# Reshaping a minibinder against a DUF4183 protein

The target is a DUF4183 domain-containing protein from Bacillales, possibly a single domain of it. All structures and binding outcomes here are computed predictions, with none measured experimentally.

Target sequence: MQGPQGPQGPQGERGATGTVIIPDIIILPTVQRYFHVITEDTQTQVTFPANAFTNDEGTPITAFLDIGPNSYSNLYINGILQEGGIYLLNESALTIIFNNQDIFSGTPIIIEIVRFLAQVIA

Starting binder: SSKKELVQLAQETLEEVMRKAQEEEAKLKKQIMEVKKQIEKNPGDKELQQKEADLYAQVSEISENAPHRGIMAALEAARKQAEADAANQ

In silico complex, binder last:
Amino acid sequence: MQGPQGPQGPQGERGATGTVIIPDIIILPTVQRYFHVITEDTQTQVTFPANAFTNDEGTPITAFLDIGPNSYSNLYINGILQEGGIYLLNESALTIIFNNQDIFSGTPIIIEIVRFLAQVIA
Amino acid sequence: SSKKELVQLAQETLEEVMRKAQEEEAKLKKQIMEVKKQIEKNPGDKELQQKEADLYAQVSEISENAPHRGIMAALEAARKQAEADAANQ
Repeated sequence: MQGPQGPQGPQGERGATGTVIIPDIIILPTVQRYFHVITEDTQTQVTFPANAFTNDEGTPITAFLDIGPNSYSNLYINGILQEGGIYLLNESALTIIFNNQDIFSGTPIIIEIVRFLAQVIA
Repeated sequence: SSKKELVQLAQETLEEVMRKAQEEEAKLKKQIMEVKKQIEKNPGDKELQQKEADLYAQVSEISENAPHRGIMAALEAARKQAEADAANQ
């Protein structure tokens, strides 16, 4: 897994008045992974619908529901992390738009989606 | 502000920073697609090849840094609001 970990939240400190309680806030990452194995060779732009993927439990999905303004994604082709500029991802599909190398049948594709949620530490 | 309000501020700040980065990244990817069409018409044009490389670098800078920028901005916004609340007690 190559997603970044969230930074530790700032520690509370006493304010100028001496009575400040600053709550501990943490930004918690959650991670979902989606898997597809290429069924035919490709050298150009290719689109894979979300329903071509399974999650970590091997269950087919119908959409990449965790995409949003609080998320980012990583694309792995044959276990190798790809630059962000070579693909587009939305709820319905993955499109690889800048395929610089042949991708052969049997090649695993992994999409990792990391979401961030702010929380109070109890 | 309550703890819930500070968390909401942090979440909204995170989302705004990342959303703006996602919008800029999308604009750059459209430019990459256009430059690739131009390269297809003039495949030996070194200026177009360099432009494409520069656009890839810009997308990579955004994608590598947006989560960190969003997280740091969110935590700083919450911290500053908490400090302002304490100063007004």

The 89-residue binder rests two helices against the target. Along helix 1, Val7, Gln11, Leu14 and Met18 follow the target strand from Phe116 to Val120, with Gln11 hydrogen-bonding to its backbone. Binder Gln22 and Lys29 make further backbone bonds, and the far end of the helix reaches target loop residue Phe98. On helix 2, Ile71 and Leu75 cover target Ile27, while Tyr56 meets target Gly85.

Each variant carries replacements in the binder and is compared with the incumbent, the best design so far.

## 1. Q11E and R79F

Binder Gln11 hydrogen-bonds to the backbone of target Phe116 and Ala118 and touches Leu117. Arg79, on helix 2, has no lasting target contact. The variant's predicted interaction is far weaker than the incumbent's.

Glu11 keeps only Ala118 as a partner, and Phe79 finds none. Glutamine's amide both donates and accepts hydrogen bonds, whereas charged glutamate only accepts. That may explain the lost Phe116 bond, though Phe79 could share the blame.

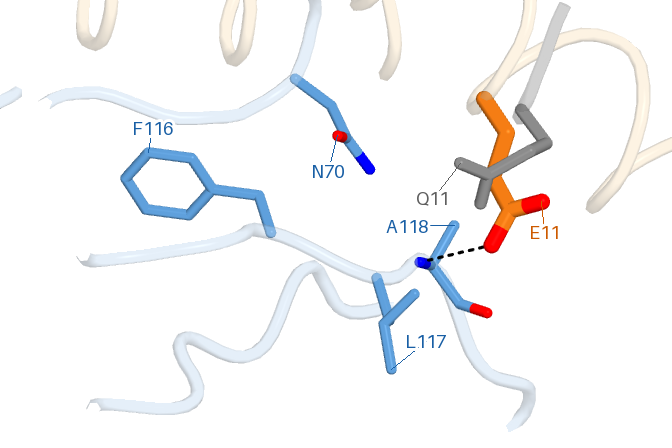
Q11E beside target Asn70, Phe116, Leu117 and Ala118, with the old side chain gray, the new one orange and target residues blue. Dashes in these pictures mark polar contacts in a single prediction; the description keeps to bonds found in a majority of the models.

## 2. M18S

Binder Met18, midway along helix 1, lies against target Asn70, Ser71 and Phe116. After M18S, the binder is expected to suffer a large loss in affinity.

The variant cannot be placed on the target with confidence, so its contacts are unknown. Small, polar serine probably cannot fill the space that methionine's long nonpolar chain occupies beside the Phe116 ring.

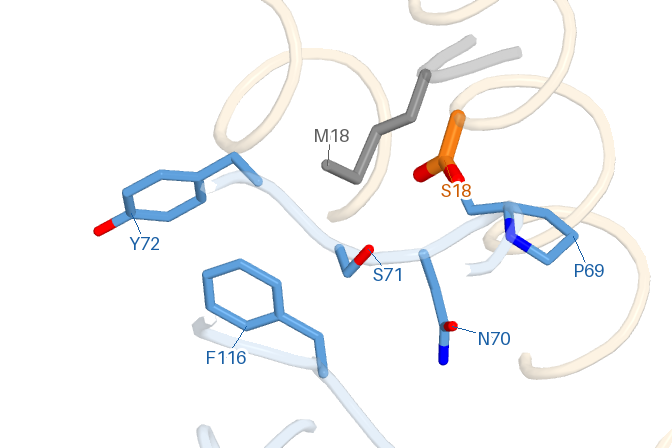
M18S with target Asn70, Ser71, Tyr72 and Phe116.

## 3. Y56M

Binder Tyr56, on helix 2, touches Gly85 in a short target helix. The call for Y56M is that predicted binding goes up, and the variant becomes the incumbent.

Met56 contacts target Glu83, Gly85 and Ile86. Binder Lys36 gains target Ile97 and binder Val59 gains target Gly84, although binder Val7 and Lys29 lose target Ile25 and Gly85, respectively. A flexible chain may follow this glycine-rich surface better than a rigid ring, letting its neighbors settle in.

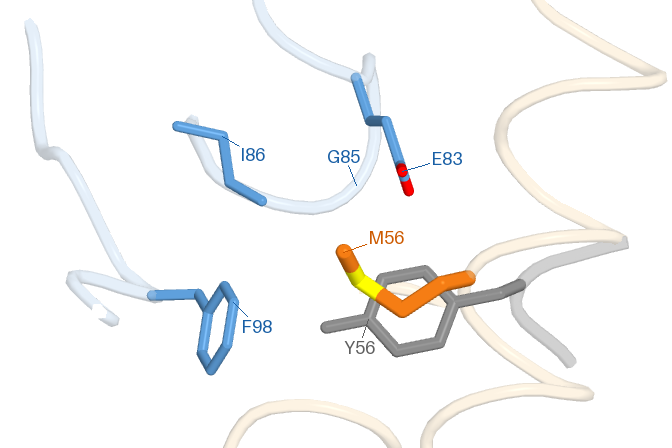
Y56M with target Glu83, Gly85, Ile86 and Phe98.

## 4. R19P

Binder Arg19, within helix 1, leans on target loop residue Pro69. The modelled interaction of the R19P variant loses a great deal of strength.

Pro19 still touches Pro69, but binder Gln11 loses its bond to target Phe116. Proline lacks the backbone hydrogen that helical bonding needs, so it likely distorts the helix carrying much of the interface.

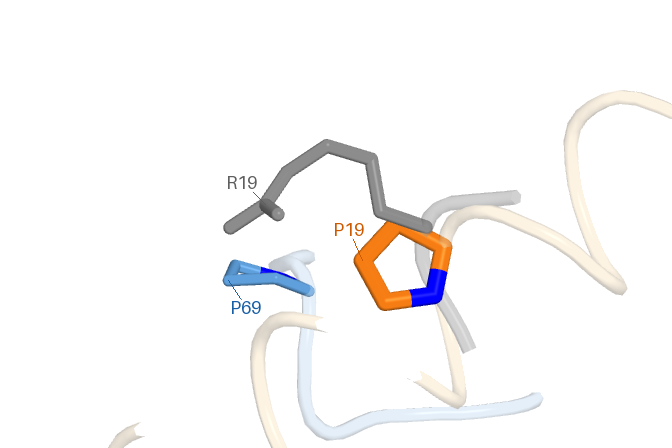
R19P next to target Pro69.

## 5. A74G and A84E

Binder Ala74 and Ala84 sit on helix 2, neither in regular contact with the target. After these replacements, the binder shows a predicted gain in affinity, and both carry forward alongside Met56.

Neither new residue engages the target, and the only added contact joins binder Val7 to target Ile25. The contacts do not really explain the gain, and neither replacement can be credited alone.

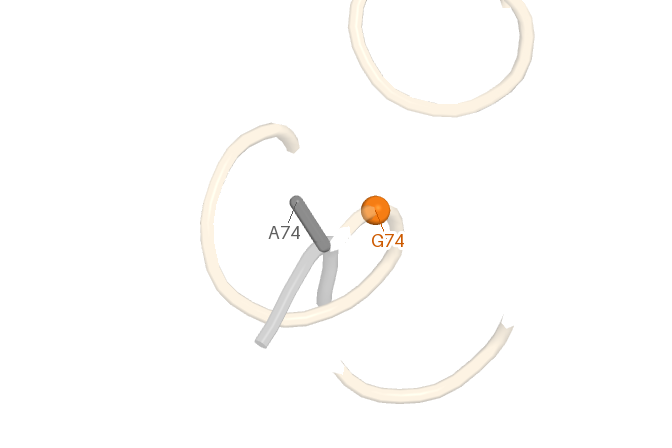
A74G, with no target residue near enough to draw.

## 6. V59A and L75A

On helix 2, binder Val59 touches target Gly84 and Gly85, and Leu75 touches target Ile27. Here the prediction is that binding goes down, so the incumbent stays.

Ala59 loses its contacts and Ala75 only grazes Ile27. Target Ile25 trades binder Val7 for Ala78. Both replacements remove nonpolar bulk, plausibly leaving gaps, but their effects cannot be separated.

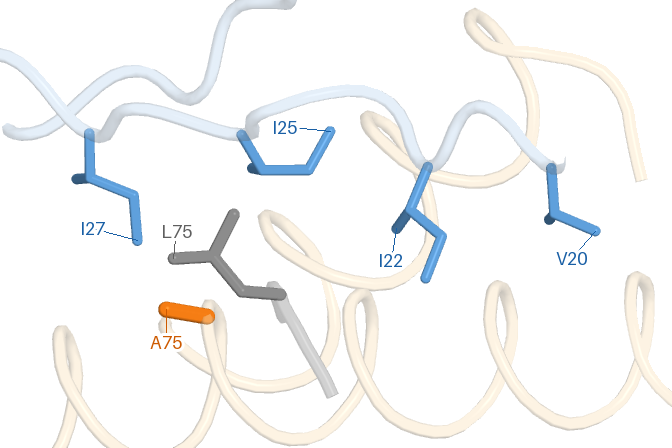
L75A with target Val20, Ile22, Ile25 and Ile27.

## 7. I71R and L75F

Binder Ile71 bridges target Ile27 and Phe116, while Leu75 meets Ile27. The variant's computed interaction is about as strong as that of the incumbent, which remains in place.

Arg71 keeps both partners, presumably through the nonpolar stem of its side chain. Phe75 spreads over target Ile25, Ile26 and Ile27. The wider coverage brings no net benefit, though one replacement could be offsetting the other.

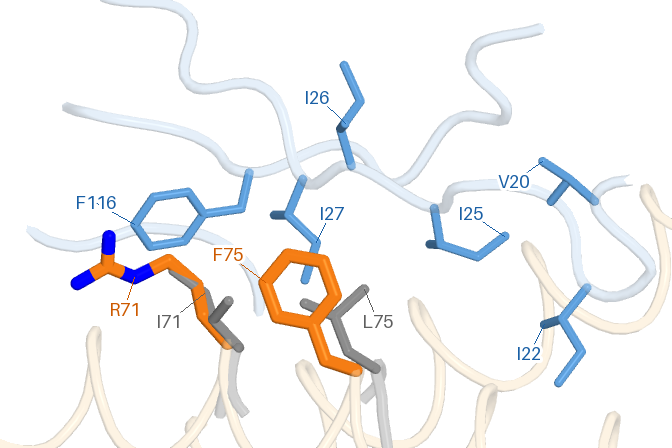
L75F and I71R with target Ile25, Ile26, Ile27 and Phe116.

## 8. L14Y and I32H

On helix 1, binder Leu14 contacts target Asn70 and Phe116, and Ile32 brushes target Gly85. With both replaced, the expected affinity falls far below the incumbent's.

The new residues keep those contacts, but binder Met18 loses target Asn70, Ser71 and Phe116. The bulky Tyr14, one helical turn away, may crowd it out. This would agree with the M18S result, although His32 may contribute too.

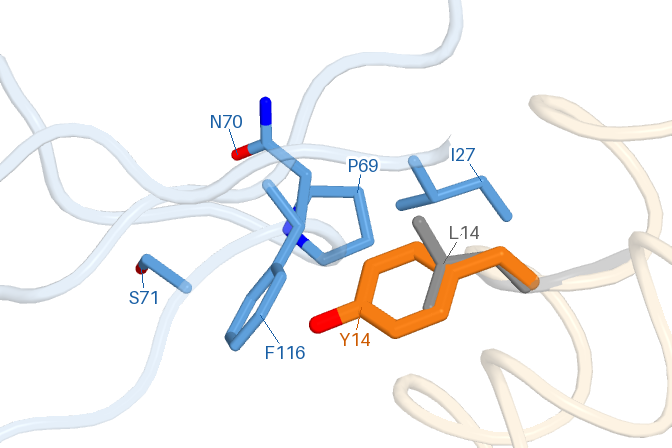
L14Y with target Ile27, Asn70, Ser71 and Phe116.

## 9. V7A

Binder Val7, early in helix 1, touches target Ile25, Ala118, Gln119 and Val120. The call for V7A is that predicted binding is flat, leaving the incumbent unchanged.

Ala7 retains only Ile25. Valine's contacts with the end of the target strand apparently add little, a reminder that a well-connected residue need not be essential.

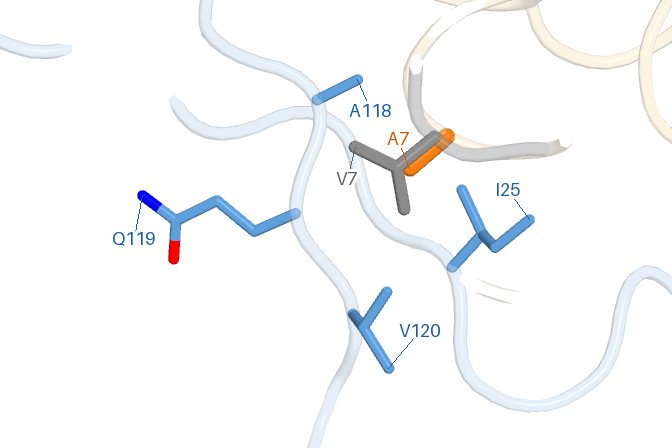
V7A with target Ile25, Ala118, Gln119 and Val120.

## 10. V7M and L75M

Binder Val7, between target Ile25 and the Ala118 to Val120 stretch, now grows longer, and Leu75, against target Ile27, also becomes methionine. The modelled interaction holds roughly the incumbent's strength, and neither replacement is kept.

Met7 keeps the Ala118 to Val120 stretch but leaves Ile25, which Met75 now covers along with Ile27. Both sites seem to accommodate nonpolar side chains of different shapes.

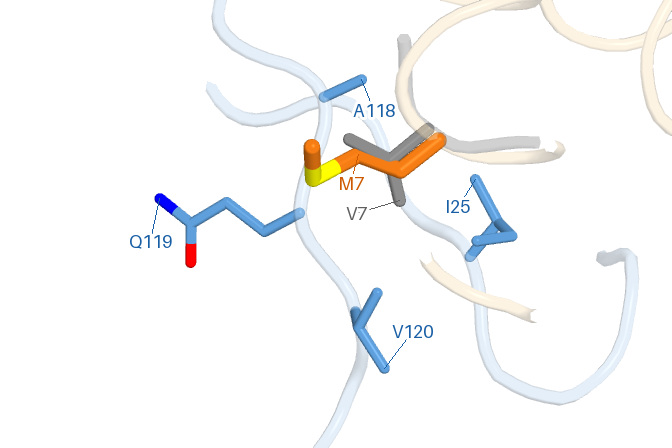
V7M with target Ile25, Ala118, Gln119 and Val120.

## 11. K3E and Q11R

In the incumbent, binder Lys3 forms a salt bridge with target Asp24 and touches Val120, while Gln11 bonds to the backbone of target Phe116 and Ala118. After these replacements, the binder is predicted to lose affinity, and the incumbent stands.

Glu3 contacts target Pro23 and Val120 without the salt bridge. Arg11 merely skims Ala118, and both backbone bonds vanish. Arginine is probably too long to reproduce glutamine's geometry, though an acid near Asp24 could also hurt.

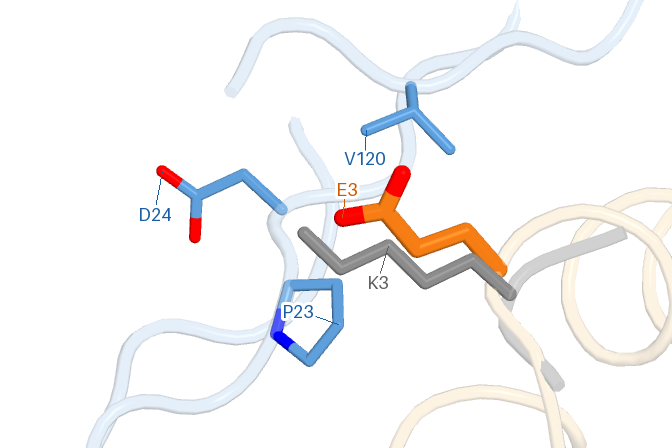
K3E with target Pro23, Asp24 and Val120.

## 12. K3L

Binder Lys3, the partner of target Asp24 and Val120, is now replaced alone. The forecast for K3L is essentially unchanged binding, so the incumbent is retained.

Leu3 rests on target Pro23 and Val120. The salt bridge appears dispensable, perhaps because water competes for charges at the interface's edge. This shifts suspicion in the previous variant toward Arg11, without excluding repulsion from Glu3.

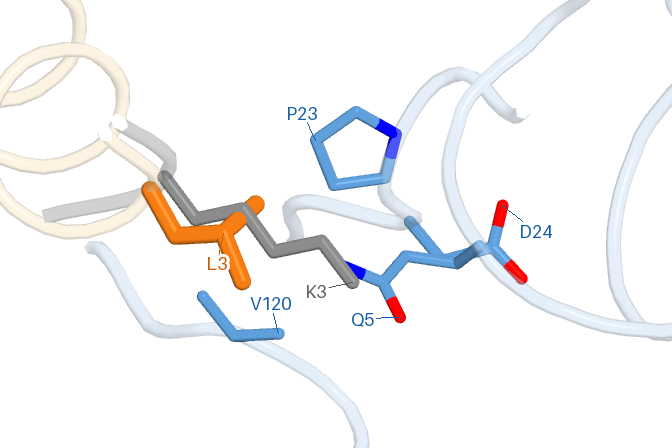
K3L with target Pro23, Asp24 and Val120.

## 13. S60P and I71Y

On helix 2, binder Ser60 lightly meets target Glu83 and Gly84, and Ile71 contacts target Ile27 and Phe116. The variant's predicted interaction is much weaker than the incumbent's.

Pro60 has no persistent contact, and Tyr71 keeps Ile27 but loses Phe116. A proline-distorted helix, a poorly fitting ring or both could be responsible.

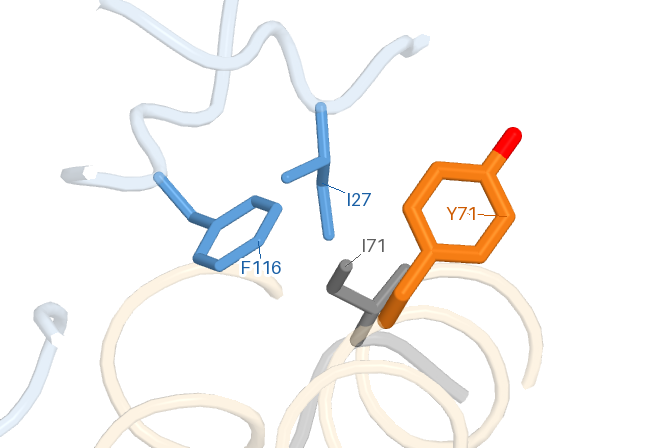
I71Y with target Ile27 and Phe116.

## 14. K3R and Q22L

Binder Lys3 pairs with target Asp24, and Gln22 hydrogen-bonds to the backbone of target Gly68 and Ser71. With these replacements, computed affinity drops below the incumbent's.

Arg3 touches target Pro23 and Val120 but makes no salt bridge. Leu22 touches target Pro69, and its side chain cannot hydrogen-bond. Since K3L gives up the salt bridge at no apparent cost, losing Gln22's bonds is the likelier cause.

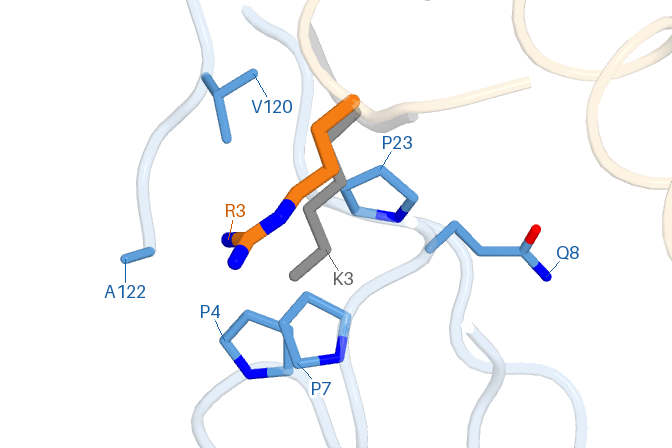
K3R with target Pro23, Val120 and Ala122, the old binder overlaid on the new pose.

## 15. K29R and I71A

Binder Lys29 bonds to the backbone of target Gly84 and Tyr87 and touches Leu88, while Ile71 spans target Ile27 and Phe116. The call is that predicted binding is down, and the variant is set aside.

The binder shifts, and Arg29 lies against Gly84 and Gly85 without those bonds. Binder Gln22 also loses its bond to target Gly68. Ala71, like Tyr71 before it, misses Phe116, which may matter, but the pair leaves the cause open.

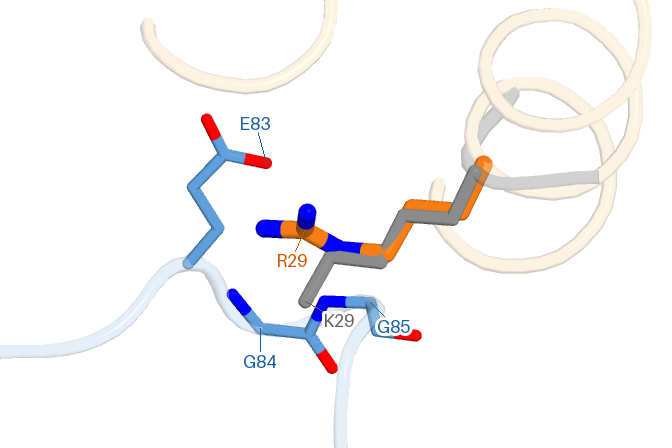
K29R with target Glu83, Gly84 and Gly85, the old binder superimposed on the new pose.

## 16. K29N

Binder Lys29, with its backbone bonds to target Gly84 and Tyr87, now changes alone. The K29N variant is predicted to keep about the same strength, so the incumbent stays.

Again the binder shifts, losing the Lys29 bonds and the bond from its Gln22 to target Gly68. Asn29 and binder Met33 touch target Gly85, and binder Lys36 forms a salt bridge with target Glu83. These new contacts may compensate. Lys29 thus looks replaceable, pointing tentatively to Ala71 in the previous variant.

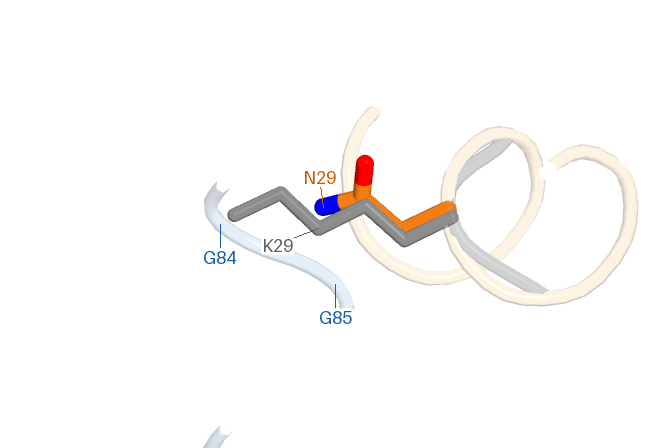
K29N with target Gly84 and Gly85, the old binder laid over the new pose.

## 17. K36I and E52I

Binder Lys36, late in helix 1, touches target Ile97, while Glu52, on helix 2, has no stable target contact. After these replacements, the binder shows a predicted gain in affinity and becomes the incumbent.

Ile36 contacts target Ile97 and Phe98, and both Ile52 and binder Met56 reach Phe98, though Met56 leaves target Glu83. Exchanging charged residues for nonpolar ones likely builds a hydrophobic pocket around the ring. Neither isoleucine is tested alone.

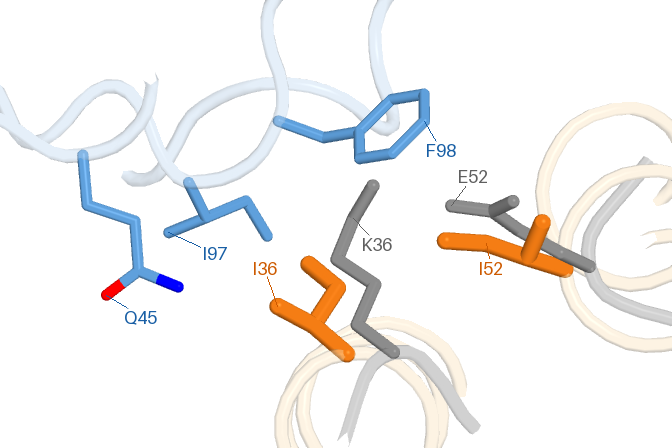
K36I and E52I with target Gln45, Ile97 and Phe98.

## What this target wants

The best design combines Y56M, A74G, A84E, K36I and E52I. It has a confidently modelled interface and is predicted to bind far better than the starting design.

Final binder: SSKKELVQLAQETLEEVMRKAQEEEAKLKKQIMEVIKQIEKNPGDKELQQKIADLMAQVSEISENAPHRGIMAGLEAARKQAEEDAANQ

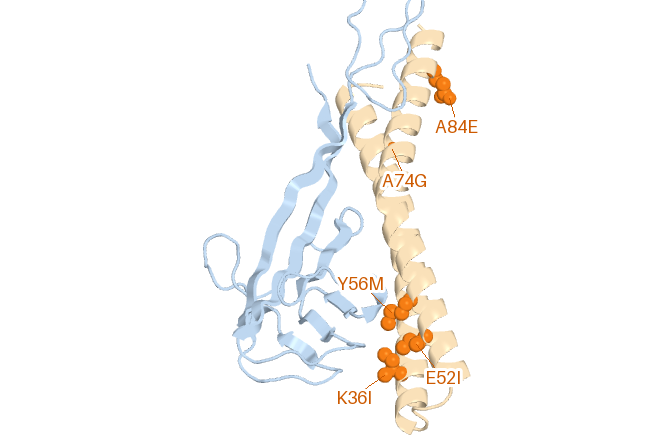
The final complex, with the target pale blue, the binder pale orange and side chains that differ from the start shown as orange spheres.

The predictions favor a nonpolar core around target Phe116 and Ile27. Binder Met18 has the clearest support, flanked by Leu14, a residue at 71 that reaches Phe116, and a sizable nonpolar residue at 75. They also favor glutamines at binder positions 11 and 22 for bonding to the target backbone, though that evidence comes from paired replacements.

At the other end, they favor flexible methionine at binder position 56 over target Gly85 and Ile86, with Val59 nearby and the isoleucine pair at 36 and 52 against target Phe98. Gly74 and Glu84 help together for reasons that remain unclear, while binder positions 3, 7 and 29 tolerate some change.

The predictions argue against proline within the helices and a small polar residue at binder position 18. More tentatively, they disfavor charge at 11, a bulky ring at 14, and trimming both 59 and 75 to alanine.